Target: D-aminoacyl-tRNA deacylase 2.

Target sequence: MRAFMADPNSSPLARVVLQQCLHAQLQVKPAEPDCEARWVEIQRGLIIYVCFFKGASEDIIPKMVNTILNVKLSECEDGKYVSILDLPGSILVIPQATLGGKLKGRRMQYHTNIEKEIGLELYSQFVIQCEKQLAANVKCAEAGVVLKHGTYGNRQVLRVDTNGPYTHQIEF

Starting nanobody, numbered sequentially along the chain: QLQLVESGGGLVQAGGSLRLSCTASGSVEYMGWFRQGPGKEREFVAYIFVNDGSTYYADSVKGRFTISRDNAKNTLYLQMNSLKSEDTAVYYCAARAVLSDKPAVWGKGTRVTVSS

Predicted starting complex, target first:
């Protein structure tokens, strides 16, 4: 299947970047005078950076989830690649509007990004459906893998350790 | 440590009904049911999200099984109707915390046998 090849005459509805990691930490709430920063953390797994574009609707969420969770990016000991569901790993989902940037002169522009409130709803549905797929997968449940996610609309510090910066882009 | 106790298994004739229960000793984010039939690998049956009550079912049980939860009793139910011989299995309750780094907790299982 050629799911990763975009139609040159259509605009994408979403863009994701996938990155394998050995460990990742994401600050989901910064420190405030009366409250310490809050972090989430995963061990070996997959980081999913996600950006939605104008025109996206809930209709694309099942396609995104099925594609991303089933792509063969996890390397087994024998050198073969399988999905994150077949070689269970944890998932960190990060909203990343800057994936929608286009360079104009010396400035990045984000004119095609979806409106913030609609984007939050789609992001929330994406996270929920990923979590449901992990919970329903026997191997993932037995391995105790988790999904963690960032908050929408704020700056979040990210720390990532990798065994190679294997990074893939998929458009929907 | 979170503990899960299943009950309600038994022998039932094909076409009959049975209700399984699973009581959790502490707070959970999700609860669900898995099963393992004779000579088969363990497979997903159904789960429920505690926070919003949403449910998800394996295709093989949709329309016949209903998952529900009594939050006050911290108890998960699986109502199984129109039972078939292929539903014969040990049924395991499982619970999992969202945003937790702890492994999923499993019950010891309750046996369901569907006879013709």

Every structure and every effect on binding described here comes from computation, not from measurement.

## Variant 1: Phe49Glu and Lys102Gln

With Phe49Glu and Lys102Gln in the binder, affinity for the target will probably decrease. Phe49 originally rests against target Glu131 and Lys132, while binder Lys102 has no consistent partner. The variant cannot be placed reliably. Trading an aromatic ring for a carboxylate beside Glu131 is a plausible cost, although the mutations are not tested separately. The starting design remains the running best.

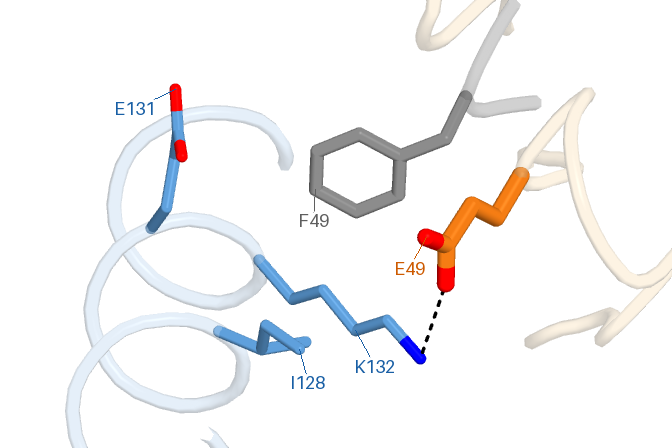
Phe49Glu, with the old side chain in gray, the new one in orange, and target Ile128, Glu131 and Lys132 in blue. Each close-up shows one of several predicted models, with close polar atoms joined by dashes; a bond that most other predictions lack is treated as absent in the text.

## Variant 2: Asp101Phe

Under Asp101Phe, predicted affinity goes down. Binder Asp101 only grazes target Val146, and the mutant has no dependable binding geometry. A bulky ring may fit poorly here, or the negative charge may be useful near target Lys148. Asp101 stays.

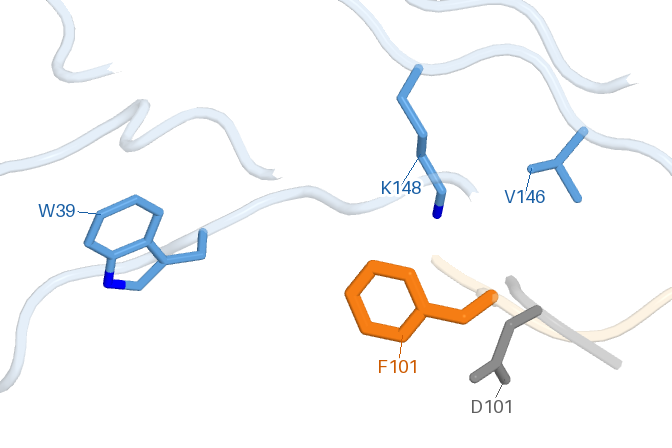
Asp101Phe with target Trp39, Val146 and Lys148.

## Variant 3: Tyr30Lys

For the Tyr30Lys variant, the computed affinity declines. Binder Tyr30 lies against Ala135 on the target's helix, and with lysine the arrangement of the complex becomes uncertain. A flexible, charged side chain probably covers the small nonpolar alanine less well than a ring does. The mutation is dropped.

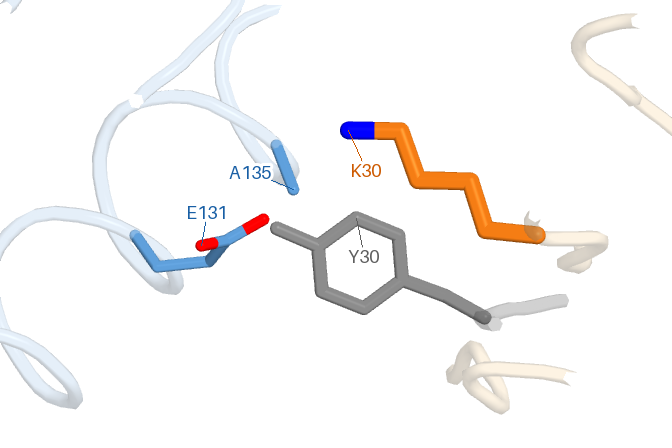
Tyr30Lys with target Glu131 and Ala135.

## Variant 4: Pro103Gly

With Pro103Gly, affinity is expected to increase greatly. Binder Pro103 sits against Gly144 in a target loop, whereas glycine forms a backbone-to-backbone hydrogen bond with it. Nearby, binder Asp101 gains a salt bridge to target Lys148. Glycine has the amide hydrogen that proline lacks and much more backbone freedom, which may let this binder loop settle against the target. This variant becomes the running best.

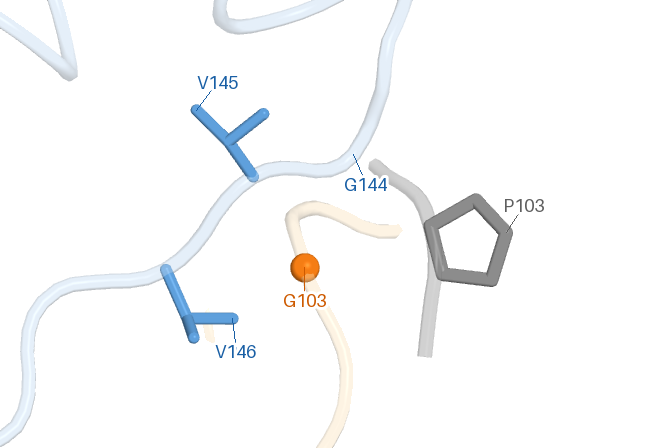
Pro103Gly with target Gly144, Val145 and Val146.

## Variant 5: Asn51Ser and Arg96Lys

Under Asn51Ser and Arg96Lys, modelled affinity goes up. Binder Arg96 touches target Val146 but lies close to the positive charge of target Lys148. Lys96 instead forms a salt bridge with target Glu131. Binder position 51 has no persistent contact before or after, so exchanging repulsion for attraction at 96 is the likelier explanation, though it is not isolated. Both mutations are carried forward.

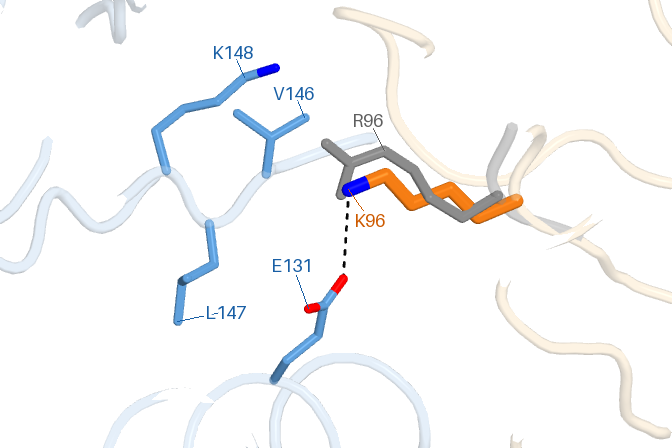
Arg96Lys with target Glu131, Val146, Leu147 and Lys148.

## Variant 6: Tyr30Arg and Asp52Ser

For the variant with Tyr30Arg and Asp52Ser, predicted affinity declines sharply. Arg30 keeps the tyrosine's contact with target Ala135 and pairs with target Glu131, but binder Lys96 loses its bridge to that glutamate. Ser52 also gives up the salt bridge that Asp52 makes to target Lys132. Either loss could contribute, and neither mutation is kept.

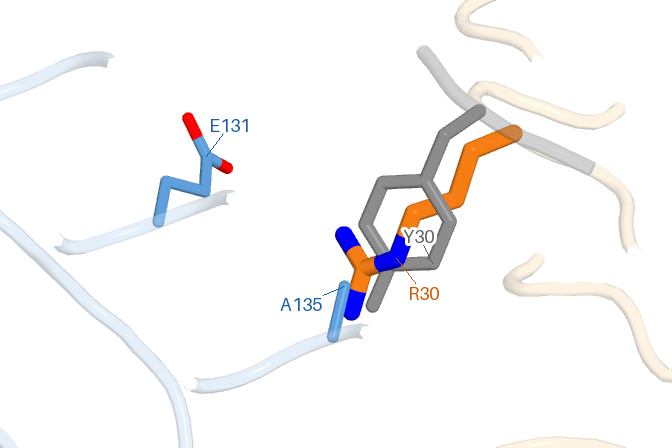
Tyr30Arg with target Glu131 and Ala135.

## Variant 7: Tyr30Arg

With Tyr30Arg alone, affinity will probably decrease steeply. Arginine again touches target Ala135 and bridges to target Glu131 as binder Lys96 loses that partner. Binder Asp52, although unchanged, also loses its bridge to target Lys132. Tyr30Arg is thus enough for a large penalty, apparently because its new pairing unsettles existing ones. The running best keeps tyrosine.

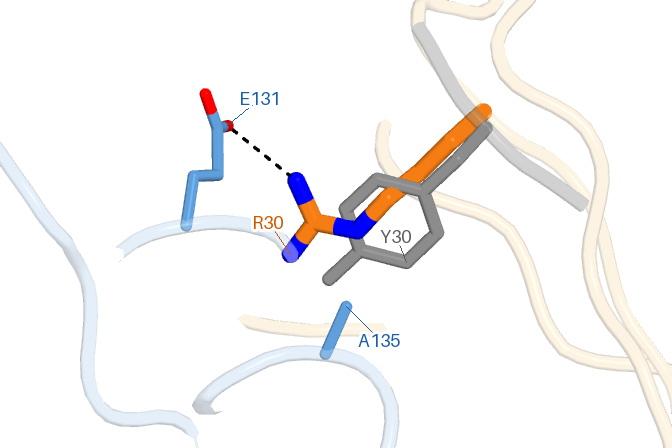
Tyr30Arg beside Glu131 and Ala135 of the target.

## Variant 8: Phe49Val and Tyr56Met

Under Phe49Val and Tyr56Met, computed affinity goes down substantially. Phe49 spans target Glu131, Lys132 and Ala135, but valine reaches only Lys132. Tyr56 leans on Lys132, whereas methionine merely brushes that residue and target Gln133 and Ala136. The bridge from binder Asp52 to Lys132 also disappears. Thinner coverage of the helix is a likely cause, though the share of each mutation is unknown. Both are discarded.

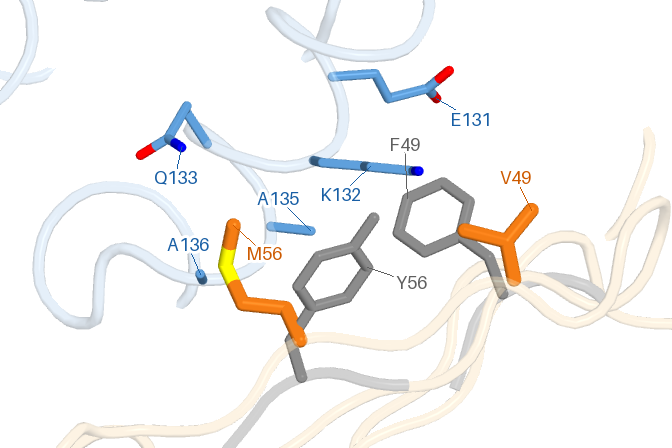
Phe49Val and Tyr56Met with target Glu131, Lys132, Gln133, Ala135 and Ala136.

## Variant 9: Glu29Arg and Lys96Arg

For the variant with Glu29Arg and Lys96Arg, predicted affinity holds steady. Binder Glu29 sits near the like-charged target Glu131, and Arg29 turns that encounter into a salt bridge. Arg96 retains the lysine's bridge to Glu131 and adds contact with target Val146. These contacts look favorable and do not explain the lack of gain. The running best is unchanged.

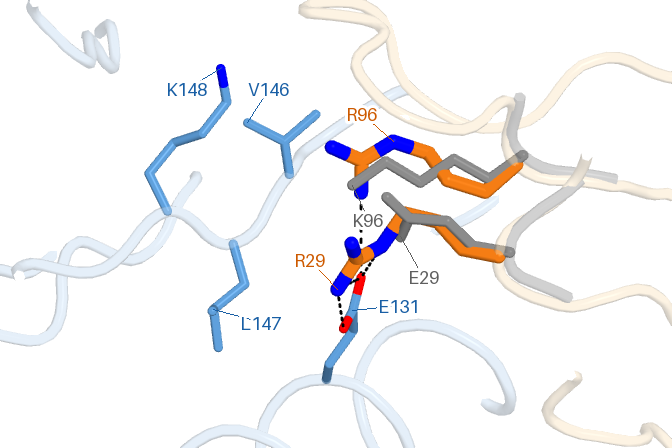
Glu29Arg and Lys96Arg with target Glu131, Val146, Leu147 and Lys148.

## Variant 10: Ala104Ser

With Ala104Ser, affinity will probably stay put. Alanine and serine both make only glancing contact with target Ala141, so the added hydroxyl seems to have little to work with. Ala104 is retained.

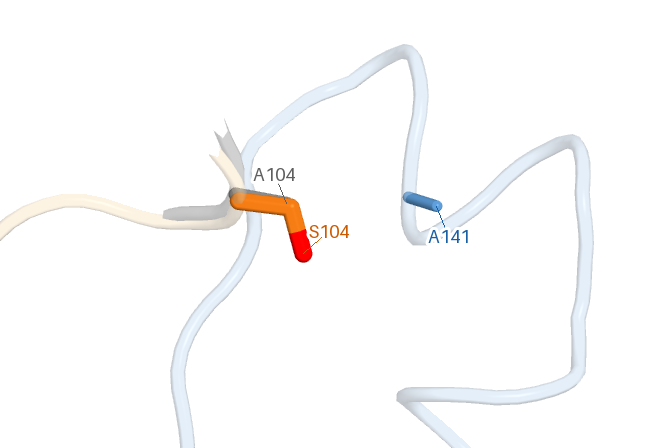
Ala104Ser with target Ala141.

## Variant 11: Phe49Tyr

Under Phe49Tyr, modelled affinity goes down. Tyrosine stays against target Glu131 and Lys132 and adds a hydrogen bond to Glu131, but loses the phenylalanine's contact with target Ala135. The backbone bond from binder Gly103 to target Gly144, which comes and goes between models, reappears. Accommodating the hydroxyl and stripping it of water may cost more than its hydrogen bond returns. Phe49 stays.

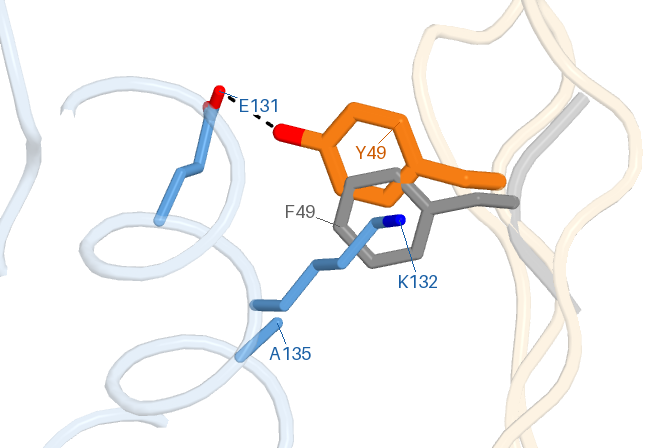
Phe49Tyr with target Glu131, Lys132 and Ala135.

## Variant 12: Tyr47Arg

For the Tyr47Arg variant, expected affinity declines severely. Binder Tyr47 covers target Lys132, Ala135 and Ala136 and hydrogen-bonds to the Lys132 backbone. The mutant yields no trustworthy placement, so its contacts are unknown. Arginine plausibly removes a flat cover for the alanines while bringing positive charge toward the lysine. It is not adopted.

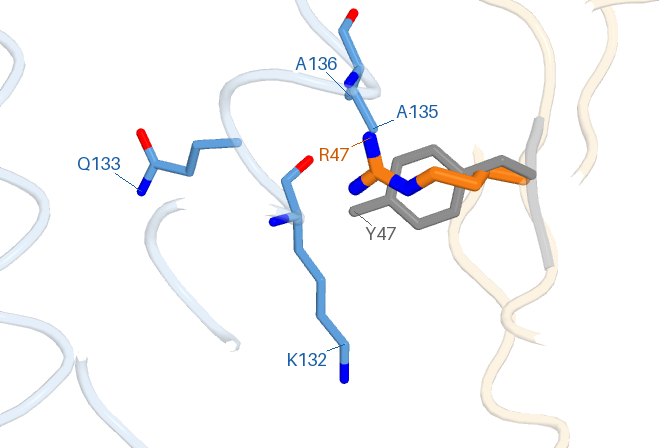
Tyr47Arg, laid onto the earlier design's pose, with target Lys132, Gln133, Ala135 and Ala136.

## Variant 13: Leu99Gly and Ala104Pro

With Leu99Gly and Ala104Pro, affinity is predicted to stay about the same. Neither leucine nor glycine at 99 engages the target consistently. Pro104 meets target Ala141 more fully than alanine does, and binder Gly103 again bonds to the backbone of target Gly144. The added contacts bring no evident net benefit, and the pair is left out.

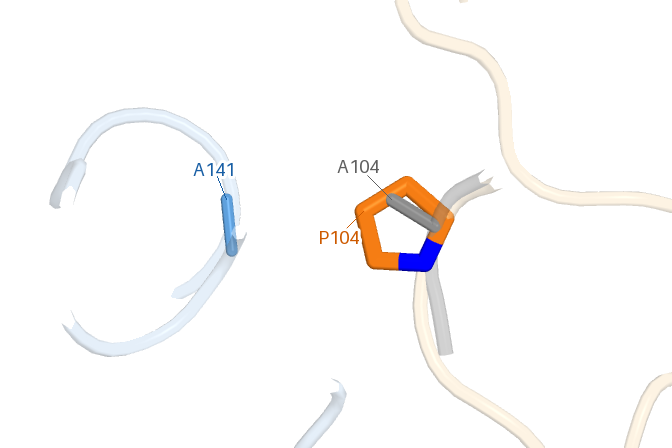
Ala104Pro with target Ala141.

## Variant 14: Tyr56Lys

Under Tyr56Lys, predicted affinity goes up. Tyr56 rests on target Lys132, while Lys56 lies against target Ala136 and forms no salt bridge. Binder Phe49 now also reaches target Ile128, although binder Tyr47 loses its hydrogen bond to the Lys132 backbone. The gain may come from a small repositioning along the helix that improves nonpolar packing. This variant becomes the running best.

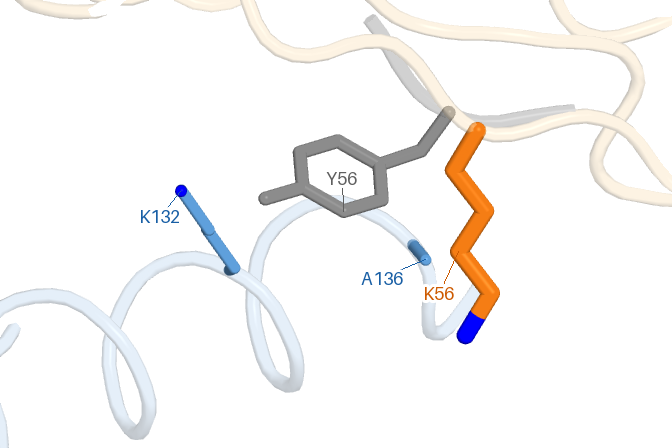
Tyr56Lys with target Lys132 and Ala136.

## Variant 15: Asp101Val and Gly103Leu

For the variant with Asp101Val and Gly103Leu, computed affinity declines sharply. In the running best, Asp101 bridges to target Lys148, and Gly103 skims target Gly144, Val145 and Val146. No reliable complex emerges for the mutant. Valine cannot form the salt bridge, and leucine may crowd or stiffen the binder loop, but the effects cannot be separated. Neither mutation is kept.

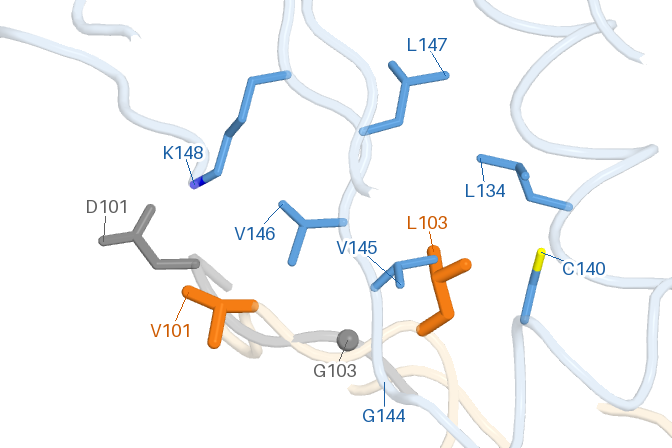
Asp101Val and Gly103Leu with target Leu134, Cys140 and Gly144 through Lys148.

## Variant 16: Phe49Tyr with Lys56 present

With Phe49Tyr added to the design carrying Lys56, affinity will probably decrease. Tyrosine keeps contact with target Ile128 and Lys132, but trades packing against target Glu131 and Ala135 for a hydrogen bond to Glu131. Binder Tyr47 regains its bond to the Lys132 backbone, while the backbone of binder Ser100 loses its bond to target Lys148. The loss of Ala135 contact in both backgrounds suggests that the plain ring seats better. Phe49 is retained.

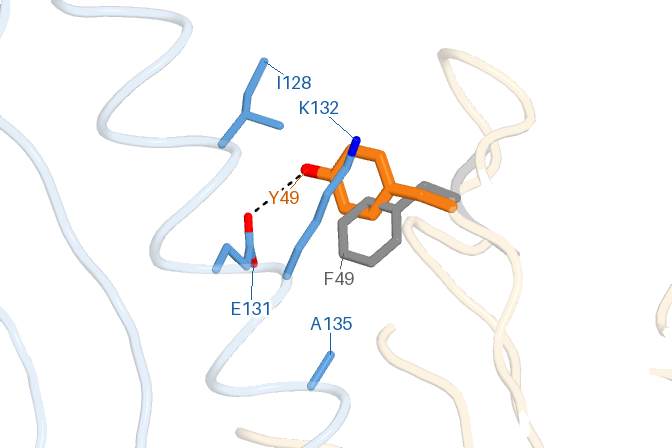
Phe49Tyr with target Ile128, Glu131, Lys132 and Ala135.

## Variant 17: Tyr30Arg with Lys56 present

Under Tyr30Arg in this background, modelled affinity goes down. Tyr30 contacts target Glu131 and Ala135, whereas arginine keeps only Ala135. Binder Lys96 loses its bridge to Glu131, binder Phe49 leaves target Ile128, and binder Ser100 loses its backbone bond to target Lys148. Arg30 forms no salt bridge here, so competition for Glu131 cannot be the whole explanation; the ring may help position the wider interface. The mutation is dropped.

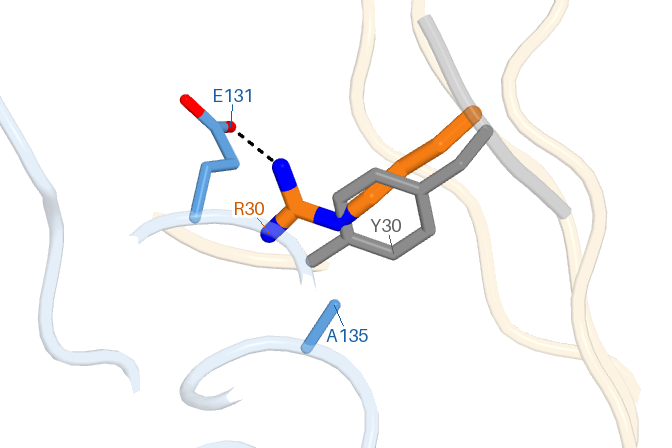
Tyr30Arg alongside target Glu131 and Ala135.

## The overall best design

Variant 14 is the overall best. It carries Asn51Ser, Tyr56Lys, Arg96Lys and Pro103Gly, and is predicted to bind far better than the starting design, with a confidently modelled interface.

Final sequence: QLQLVESGGGLVQAGGSLRLSCTASGSVEYMGWFRQGPGKEREFVAYIFVSDGSTKYADSVKGRFTISRDNAKNTLYLQMNSLKSEDTAVYYCAAKAVLSDKGAVWGKGTRVTVSS

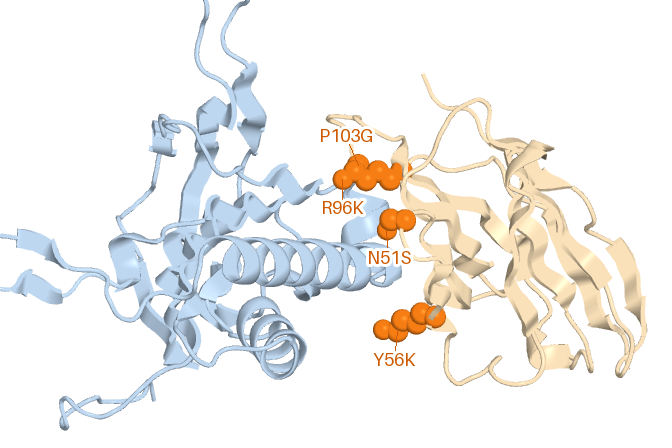
The final complex, with the target in pale blue, the binder in pale orange, and side chains that differ from the start as orange spheres.

## What this target wants from a binder

The predictions favor aromatic cover for the target helix from Ile128 to Ala136. Binder Tyr30, Tyr47 and Phe49 converge on target Ala135, and each has a single substitution that lowers predicted affinity. Binder Phe44 and Lys56 meet target Ala136, and position 56 needs no ring. Binder Phe34, Arg42 and Trp106 cover the patch formed by target Val138, Ala141 and Glu142, but these positions, like 44, are untested.

Around this packing, the favored design matches the target's charges: binder Lys96 pairs with Glu131, Asp52 with Lys132, Asp101 with Lys148, and Arg42 with Glu142. Binder Ser54 and the Ser100 backbone add hydrogen bonds to target Lys132 and Lys148, respectively. Glycine at binder position 103 gives the largest predicted gain, perhaps through its small size and flexibility, since its hydrogen bond is absent from the final model.

The predictions argue against positive side chains at binder positions 30 and 47, a hydroxyl on the ring at 49, a hydrophobic replacement for Asp101, and proline at 103. Glutamate or valine at 49 and leucine at 103 also look unfavorable, though they appear only in paired mutations. Overall, the predictions favor preserving the existing packing and charge pairs over adding a polar contact at their expense.